Engineer: The target is a bacterial DUF4143 domain-containing protein: MGRNTRLNFSSVTTLEKYIGHLKEAYLVYVLQRYSHKAAERSGAPKKIYLVDNGYVAAAAVQLSPGRGRLMENLVFGELLKAGFAPNRDLFYYKTRNGREVDFALRKGLKISSLVQVSYGFDVPGVKEREIKALLEAGGELACDKLTVVTWDYEETLDARGKEICFIPLWKWLVENRA

The starting minibinder is: MTELEMFLKIQVITEYNNKLLDNALEKGLSKEEIKRRYDSFMNTMLENFDKFSVEEIEELAKEFV

Predicted structure:
């Protein structure tokens, strides 16, 4: 059986070392879709962080396949450090039209913040897609705090009367620790 | 690269980036100095992401903390 999971390890000892690191340093987190309806939460796909961040799209041809996953993982970890608990006050969101937003943050009974992670922001059409997803989700959730975490782009713009904040990952990480 | 290998590299980079940022904030470095260290670290990690093993990525990342 030529599974890809074994092609990058030369020995059992090497594999055992990294499994040990996984048990000691990293946890598997399951992130649910945000919904008030229990059936939608239980029936919707779950996102797995640290074990399965999904396939990285090749839309950003000059980027390594891992950059988007790295960015998303760094943002997820920072939200955990900030005290957001998965499936209590941290979810992903999918709109009625199927647009995804990576992180939906709940405060009290409502979503207070939406955070999109965009690794391929300089690819044509990506900025517009991120804006459209955030505006659609924000409308459905009555959420006005709309953020795009980018690799190295900073802008605050007004789209359809809603403010969208584009902030570089390094700056977002530093500001969330202050 | 396998999904497991990619996951492990991402976890190593995440761990050392967190250490780098925490150390820089503890030392009271300016935002400009933090950005320089972050950029140097991330550029090095991404430049070598595909061609280095997980072990080589970890050894390289240790040099930044």
């Amino acid at each position: 059986m030529g599974r890809n999971t074994r092609l990058n390890f030369s020995s059992v000892t090497t594999l055992e070392k990294y499994i040990g690191h996984l048990k000691e340093a990293y946890l598997v987190y399951v992130l649910q879709r945000y919904s008030h309806k229990a059936a939608e939460r239980s029936g919707a796909p779950k996102k797995i962080y640290l074990v399965d961040n999904g396939y990285v799209a090749a839309a950003a041809v000059q980027l390594s396949p891992g950059r988007g996953r790295l960015m998303e993982n760094l943002v997820f970890g920072e939200l955990l450090k900030a005290g957001f608990a998965p499936n209590r006050d941290l979810f992903y969101y999918k709109t009625r039209n199927g647009r995804e937003v990576d992180f939906a943050l709940r405060k009290g009974l409502k979503i207070s913040s939406l955070v999109q992670v965009s690794y391929g922001f300089d690819v044509p059409g990506v900025k517009e897609r991120e804006i459209k997803a955030l505006l659609e989700a924000g409308g459905e959730l009555a959420c006005d705090k709309l953020t795009v975490v980018t690799w190295d782009y900073e802008e605050t713009l007004d789209a359809r009367g809603k403010e969208i904040c584009f902030i570089p990952l390094w700056k977002w990480l530093v500001e969330n620790r202050a | 690269m396998t999904e497991l290998e990619m996951f492990l590299k991402i976890q190593v980079i995440t761990e050392y980036n967190n250490k780098l940022l925490d150390n820089a904030l503890e030392k009271g470095l300016s935002k400009e100095e933090i950005k320089r260290r972050y950029d140097s670290f991330m550029n090095t990690m991404l430049e070598n992401f595909d061609k280095f093993s997980v072990e080589e990525i970890e050894e390289l990342a240790k040099e930044f903390v």

Analyst: All structures here are computed models of target and binder, and the binding outcomes are predictions, not measurements.

Engineer: Take L21→S, D22→N, K35→R and L46→I. Binder L21 rests on target L173 and R177, and D22 forms a salt bridge with R177. Binder K35 lies against target W170, and L46 against R67 and W151.

Analyst: Predicted binding is greatly reduced, with no reliable placement of the binder. Removing both a nonpolar contact and a charge partner from target R177 may be costly, but the substitutions cannot be judged separately.

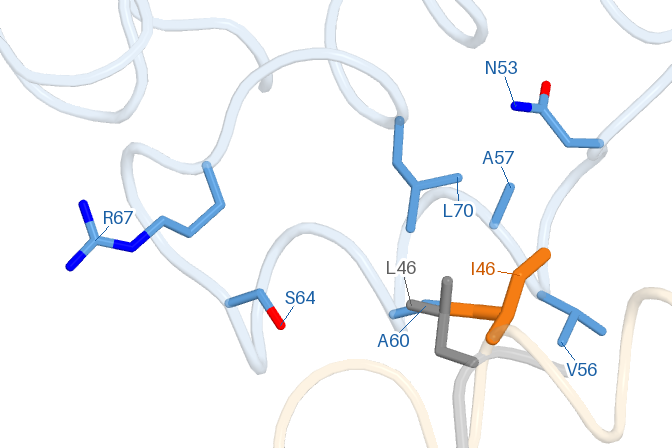
L46→I near target R67 and L70, with the old side chain gray, the new one orange and target residues blue. Dashes in these pictures mark polar contacts in a single prediction; the description keeps to bonds found in a majority of the models.

Engineer: What about M6→F, K31→L and M45→L? Binder M6 touches target R69, K31 lies on W170 and pairs with E175, and M45 has no lasting contact.

Analyst: The set is predicted to be neutral, so the starting design stays. The binder shifts, but F6 still meets target R69 and L31 still meets W170. The salt bridge to E175 seems dispensable, perhaps because leucine covers the tryptophan much as lysine's carbon chain does.

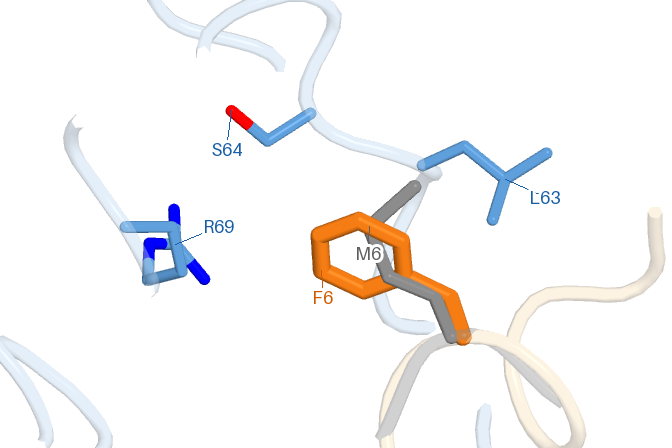
M6→F beside target L63, S64 and R69.

Engineer: Next come L4→V, L21→K, L25→V and D50→L. Binder L4 grazes target F9, L21 sits on L173 and R177, L25 also meets R177, and D50 has no steady partner.

Analyst: This candidate is predicted to bind far more weakly, and its position is uncertain. Lysine at binder 21 would put a positive charge beside target R177, while the shorter valine at 25 might not reach it.

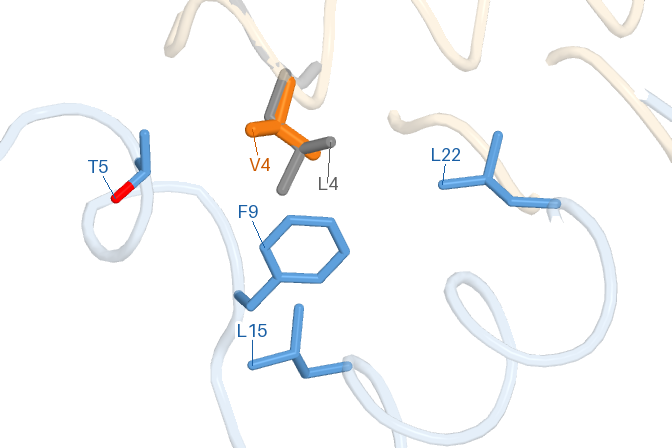
L4→V near target F9, L15 and L22.

Engineer: And L46→H, F49→W and V54→I? Binder L46 contacts target R67 and W151, F49 covers G66, and V54 touches Y18.

Analyst: Together they are predicted to be strongly deleterious. No dependable complex emerges to explain why, though a polar histidine may be a poor substitute for leucine against target W151.

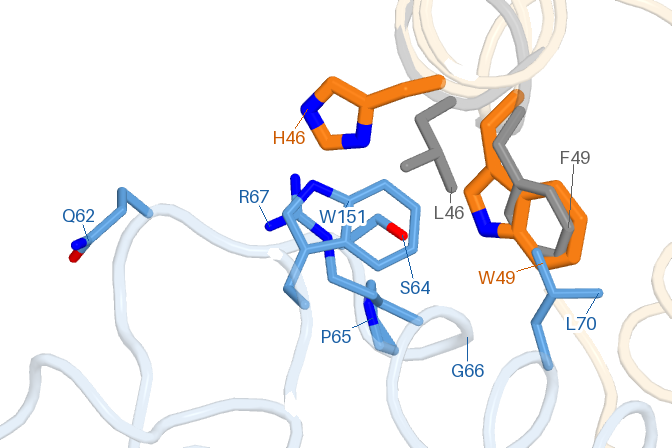
L46→H and F49→W near target G66, R67 and W151.

Engineer: How do M1→S, M6→E, I13→F and Y38→E fare? Binder M1 has no regular contact, M6 meets target R69, I13 meets L70, and Y38 lies on W170.

Analyst: Predicted binding falls sharply. Binder E6 gains a salt bridge with target R69, and F13 reaches L70 and L74. However, E38 puts a charge against W170, and the binder's second helix loses contacts with target E175, W151 and G66. Losing the aromatic ring at 38 is a plausible cause.

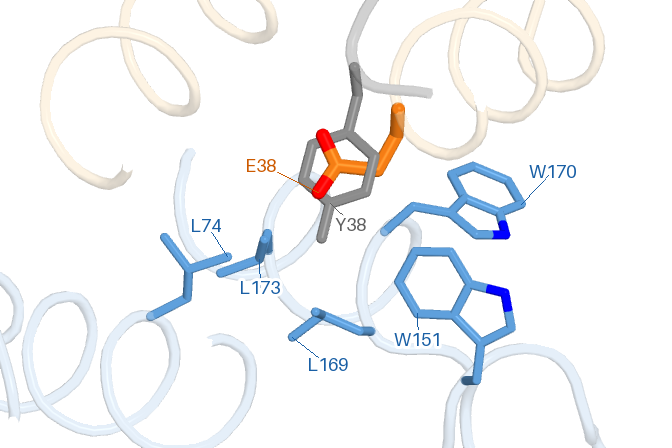
Y38→E among target W151, L169, W170 and L173.

Engineer: Consider M1→S, N18→Q, K31→N and M42→L. Binder M1 is free of the target, N18 hydrogen-bonds to target R177, K31 engages W170 and E175, and M42 touches L70 and W151.

Analyst: The candidate is predicted to bind more weakly. Binder Q18 only skims target R177, N31 keeps W170 but not E175, and L42 trades L70 for L74. The binder moves, and its I10 leaves target R69 and L70. Glutamine may be too long to reproduce asparagine's hydrogen bonds.

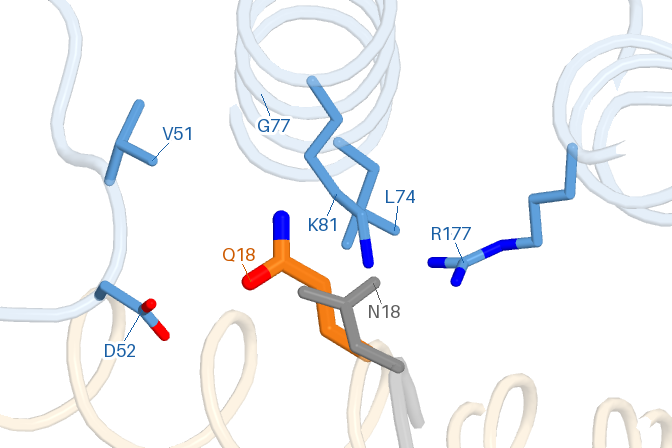
N18→Q near target G77, K81 and R177.

Engineer: Now M6→T, I10→W, N18→Y and V54→I. Binder M6 lies against target R69, I10 against R69, L70 and N73, and V54 against Y18. Binder N18 makes those hydrogen bonds to R177.

Analyst: The prediction is a large loss of binding. Binder T6 and W10 both meet target P65 instead of R69, while I54 keeps its partner. Binder Y18 hydrogen-bonds to the backbone of target L74 instead of R177, and binder T14 loses its bond to N73. The bulky rings may disturb how the first helix sits.

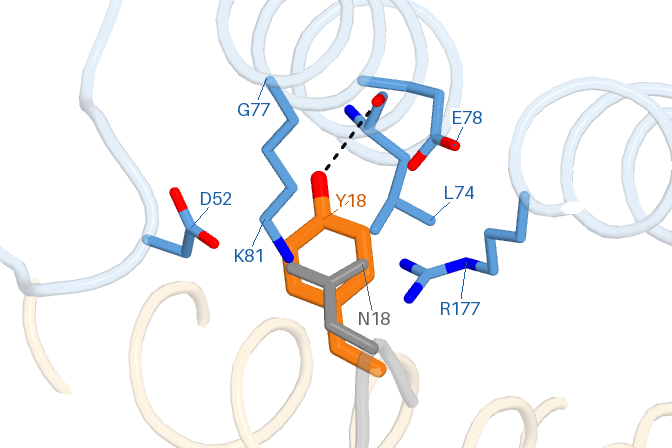
N18→Y near target L74, K81 and R177.

Engineer: What happens with Q11→M, Y38→W and F49→M? Binder Q11 touches target Y26 and L50, Y38 touches W170, and F49 touches G66.

Analyst: Predicted binding is essentially unchanged, and the starting design remains the best design so far. With the binder shifted, M11 meets target Y26 and A57, W38 spreads over W151, L169 and W170, and M49 has no stable contact. Gains and losses may cancel.

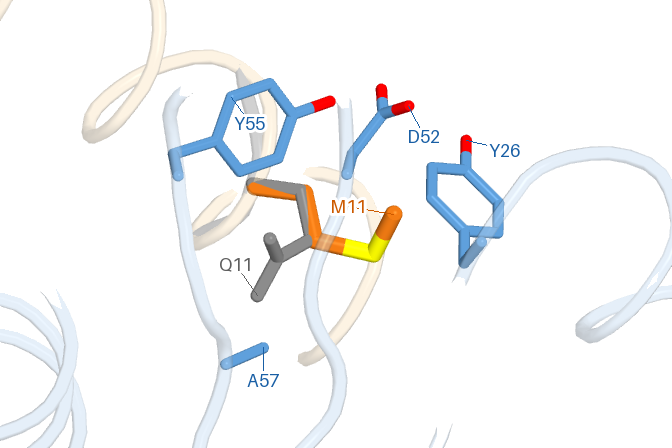
Q11→M near target Y26, D52 and A57.

Engineer: Then E5→Q, L21→R and L46→S? Binder E5 rests on target N8, L21 on L173 and R177, and L46 on R67 and W151.

Analyst: These are predicted to be highly deleterious, leaving the binding position unresolved. Serine, lysine and arginine at binder 21 have now all accompanied large predicted losses. That suggests a need for a nonpolar side chain there, although position 21 never changes alone.

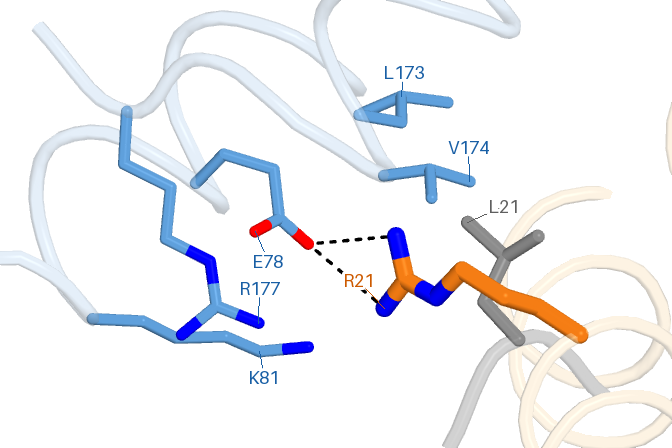
L21→R near target L173, V174 and R177.

Engineer: Take F7→I, T14→S and Y38→W. Binder F7 contacts target L50, T14 hydrogen-bonds to N73 and touches L74, and Y38 lies on W170.

Analyst: Predicted binding is improved, making this the best design so far, and all three substitutions carry forward. Binder W38 spans target W151, L169 and W170, while I7 and S14 touch the target only lightly. The larger ring probably suits that hydrophobic patch. Since W38 also appears in a neutral candidate, the smaller residues at 7 and 14 may help by letting the binder resettle.

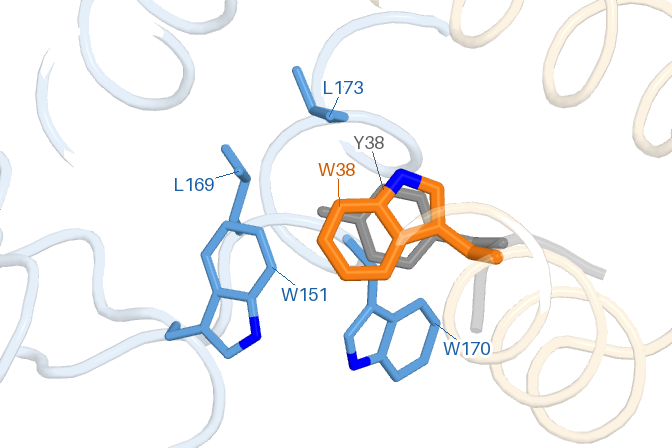
Y38→W among target W151, L169, W170 and L173.

Engineer: On that design, what about M6→E, L8→Q, Q11→M and K31→L? Binder M6 touches target R69, L8 touches Y18, Q11 brushes Y26, D52 and A57, and K31 engages W170 and E175.

Analyst: The combination is predicted to be beneficial and is kept whole as the best design so far. Binder M11 nestles among target Y26, L50, V51, D52, A57 and A59, and E6 pairs with R69. Binder Q8 has no steady partner, L31 keeps W170, and N18 gains a hydrogen bond to the backbone of target V56. Flexible methionine seems to fill a largely nonpolar pocket. Still, E6, M11 and L31 each appear earlier without a predicted gain, so context probably matters.

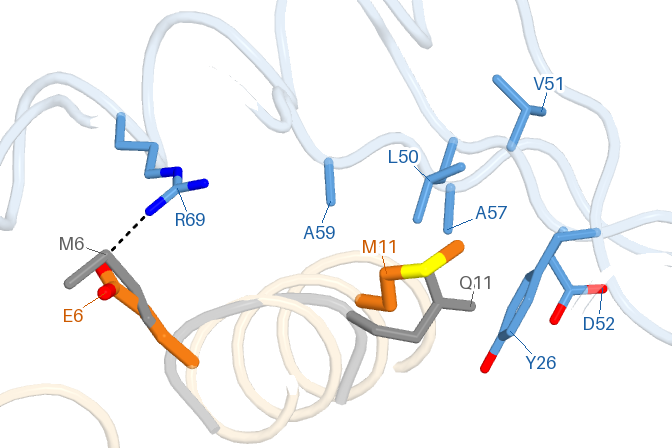
Q11→M and M6→E with target Y26, L50, A57, A59 and R69.

Engineer: Next are E15→W, N17→F and L46→F. Binder E15 sits near the similarly charged target D52, N17 touches L74, and L46 now rests on W151.

Analyst: They are predicted to be neutral and are not carried forward. Binder W15 meets target Y55 and A57, F17 meets L173, and F46 covers G66, R67, L70 and W151. Meanwhile binder I10 leaves target A59 and S14 leaves A57, so the added rings may just redistribute contact.

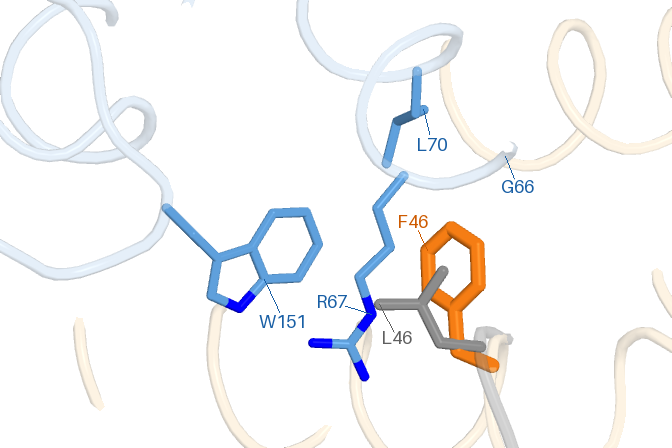
L46→F near target G66, R67, L70 and W151.

Engineer: How about E15→K, N18→I and K19→R? Binder E15 is near target D52, and K19 has no lasting contact. Binder N18 touches target Y55 and hydrogen-bonds to R177 and the V56 backbone.

Analyst: Predicted binding is reduced. Binder K15 and I18 both lie against target V56, and R19 remains unengaged. The lysine forms no salt bridge with D52, and isoleucine's side chain cannot hydrogen-bond. As with glutamine and tyrosine at 18, losing asparagine's polar contacts is a likely cost.

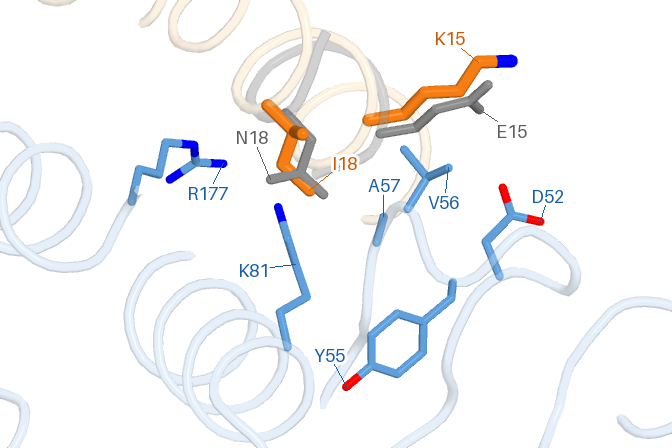
N18→I and E15→K near target D52, Y55, V56 and R177.

Engineer: Consider E6→Y, M11→A, N17→A and W38→Y. Binder E6 pairs with target R69, M11 fills the pocket by Y26 and L50, N17 touches L74, and W38 spans W151, L169 and W170.

Analyst: This version is predicted to bind more weakly. Binder Y6 swaps the salt bridge for packing on target L63 and R69 and a hydrogen bond to the S64 backbone. Binder A17 keeps target L74, but A11 hardly reaches Y26, and Y38 loses W151. Poorer filling of both hydrophobic sites probably contributes.

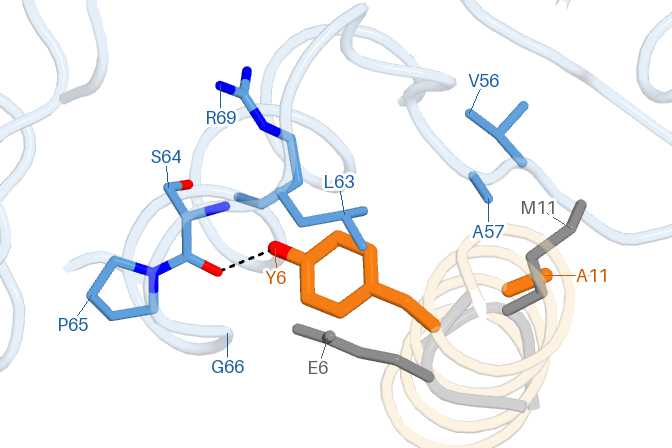
M11→A and E6→Y near target V56, L63, S64 and R69.

Engineer: And E6→Y, M11→I, K35→F and M42→I? Binder E6 pairs with target R69, and M11 occupies its pocket. Binder K35 pairs with target D152 and lies on W170, while M42 touches W151.

Analyst: Predicted binding is much weaker, and the binder has no trustworthy placement. The substitutions remove the charge partners of target R69 and D152, and branched isoleucine may fit poorly where flexible methionine lies. Which matters most is unclear.

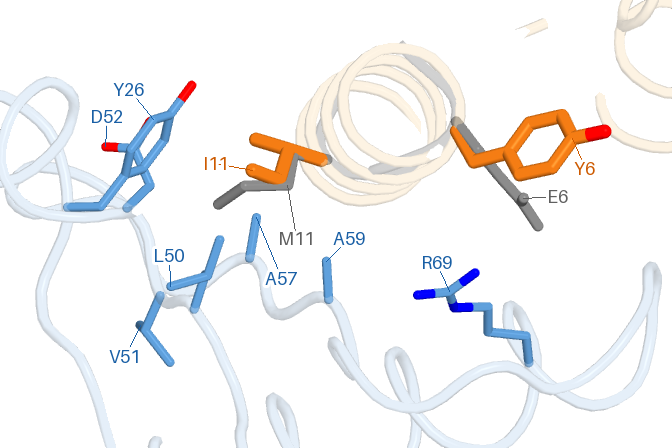
M11→I and E6→Y near target Y26, L50, A57 and R69.

Engineer: Which design comes out best overall?

Analyst: The one carrying M6→E, F7→I, L8→Q, Q11→M, T14→S, K31→L and Y38→W. It has a confidently modelled interface and is predicted to bind more tightly than the start: MTELEEIQKIMVISEYNNKLLDNALEKGLSLEEIKRRWDSFMNTMLENFDKFSVEEIEELAKEFV

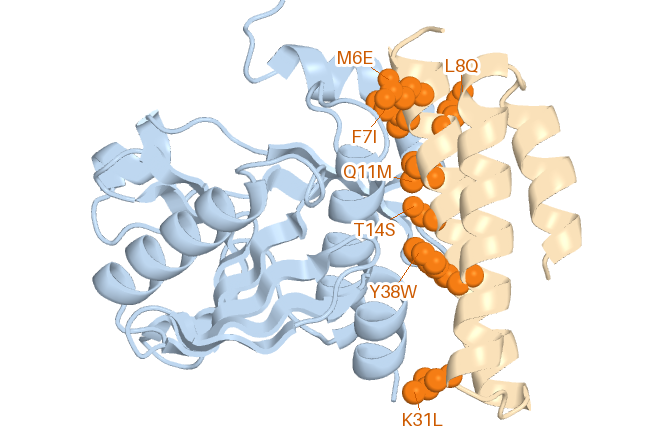
The final complex, with the target pale blue, the binder pale orange and the side chains that differ from the start as orange spheres.

Engineer: What does this target want from a binder?

Analyst: The predictions favor nonpolar packing at several sites, though no substitution is assessed alone. On the binder's first helix, that means methionine at 11 in the pocket around target Y26, L50 and A57, isoleucine at 10 against A59 and R69, and leucine at 21 against L173 and R177. On the second helix, they favor tryptophan at 38 across target W151, L169 and W170, with methionine at 42 and leucine or phenylalanine at 46 beside W151.

They also favor well-placed polar partners: binder N18 for target R177 and the V56 backbone, D22 for R177, E6 for R69, and K35 for D152. They disfavor polar or charged residues at binder 21, an acid at 38, alanine or isoleucine at 11, and isoleucine, histidine or serine at 46. Replacing N18 accompanies weaker predicted binding in every case, and extra aromatic bulk does not by itself ensure a predicted gain.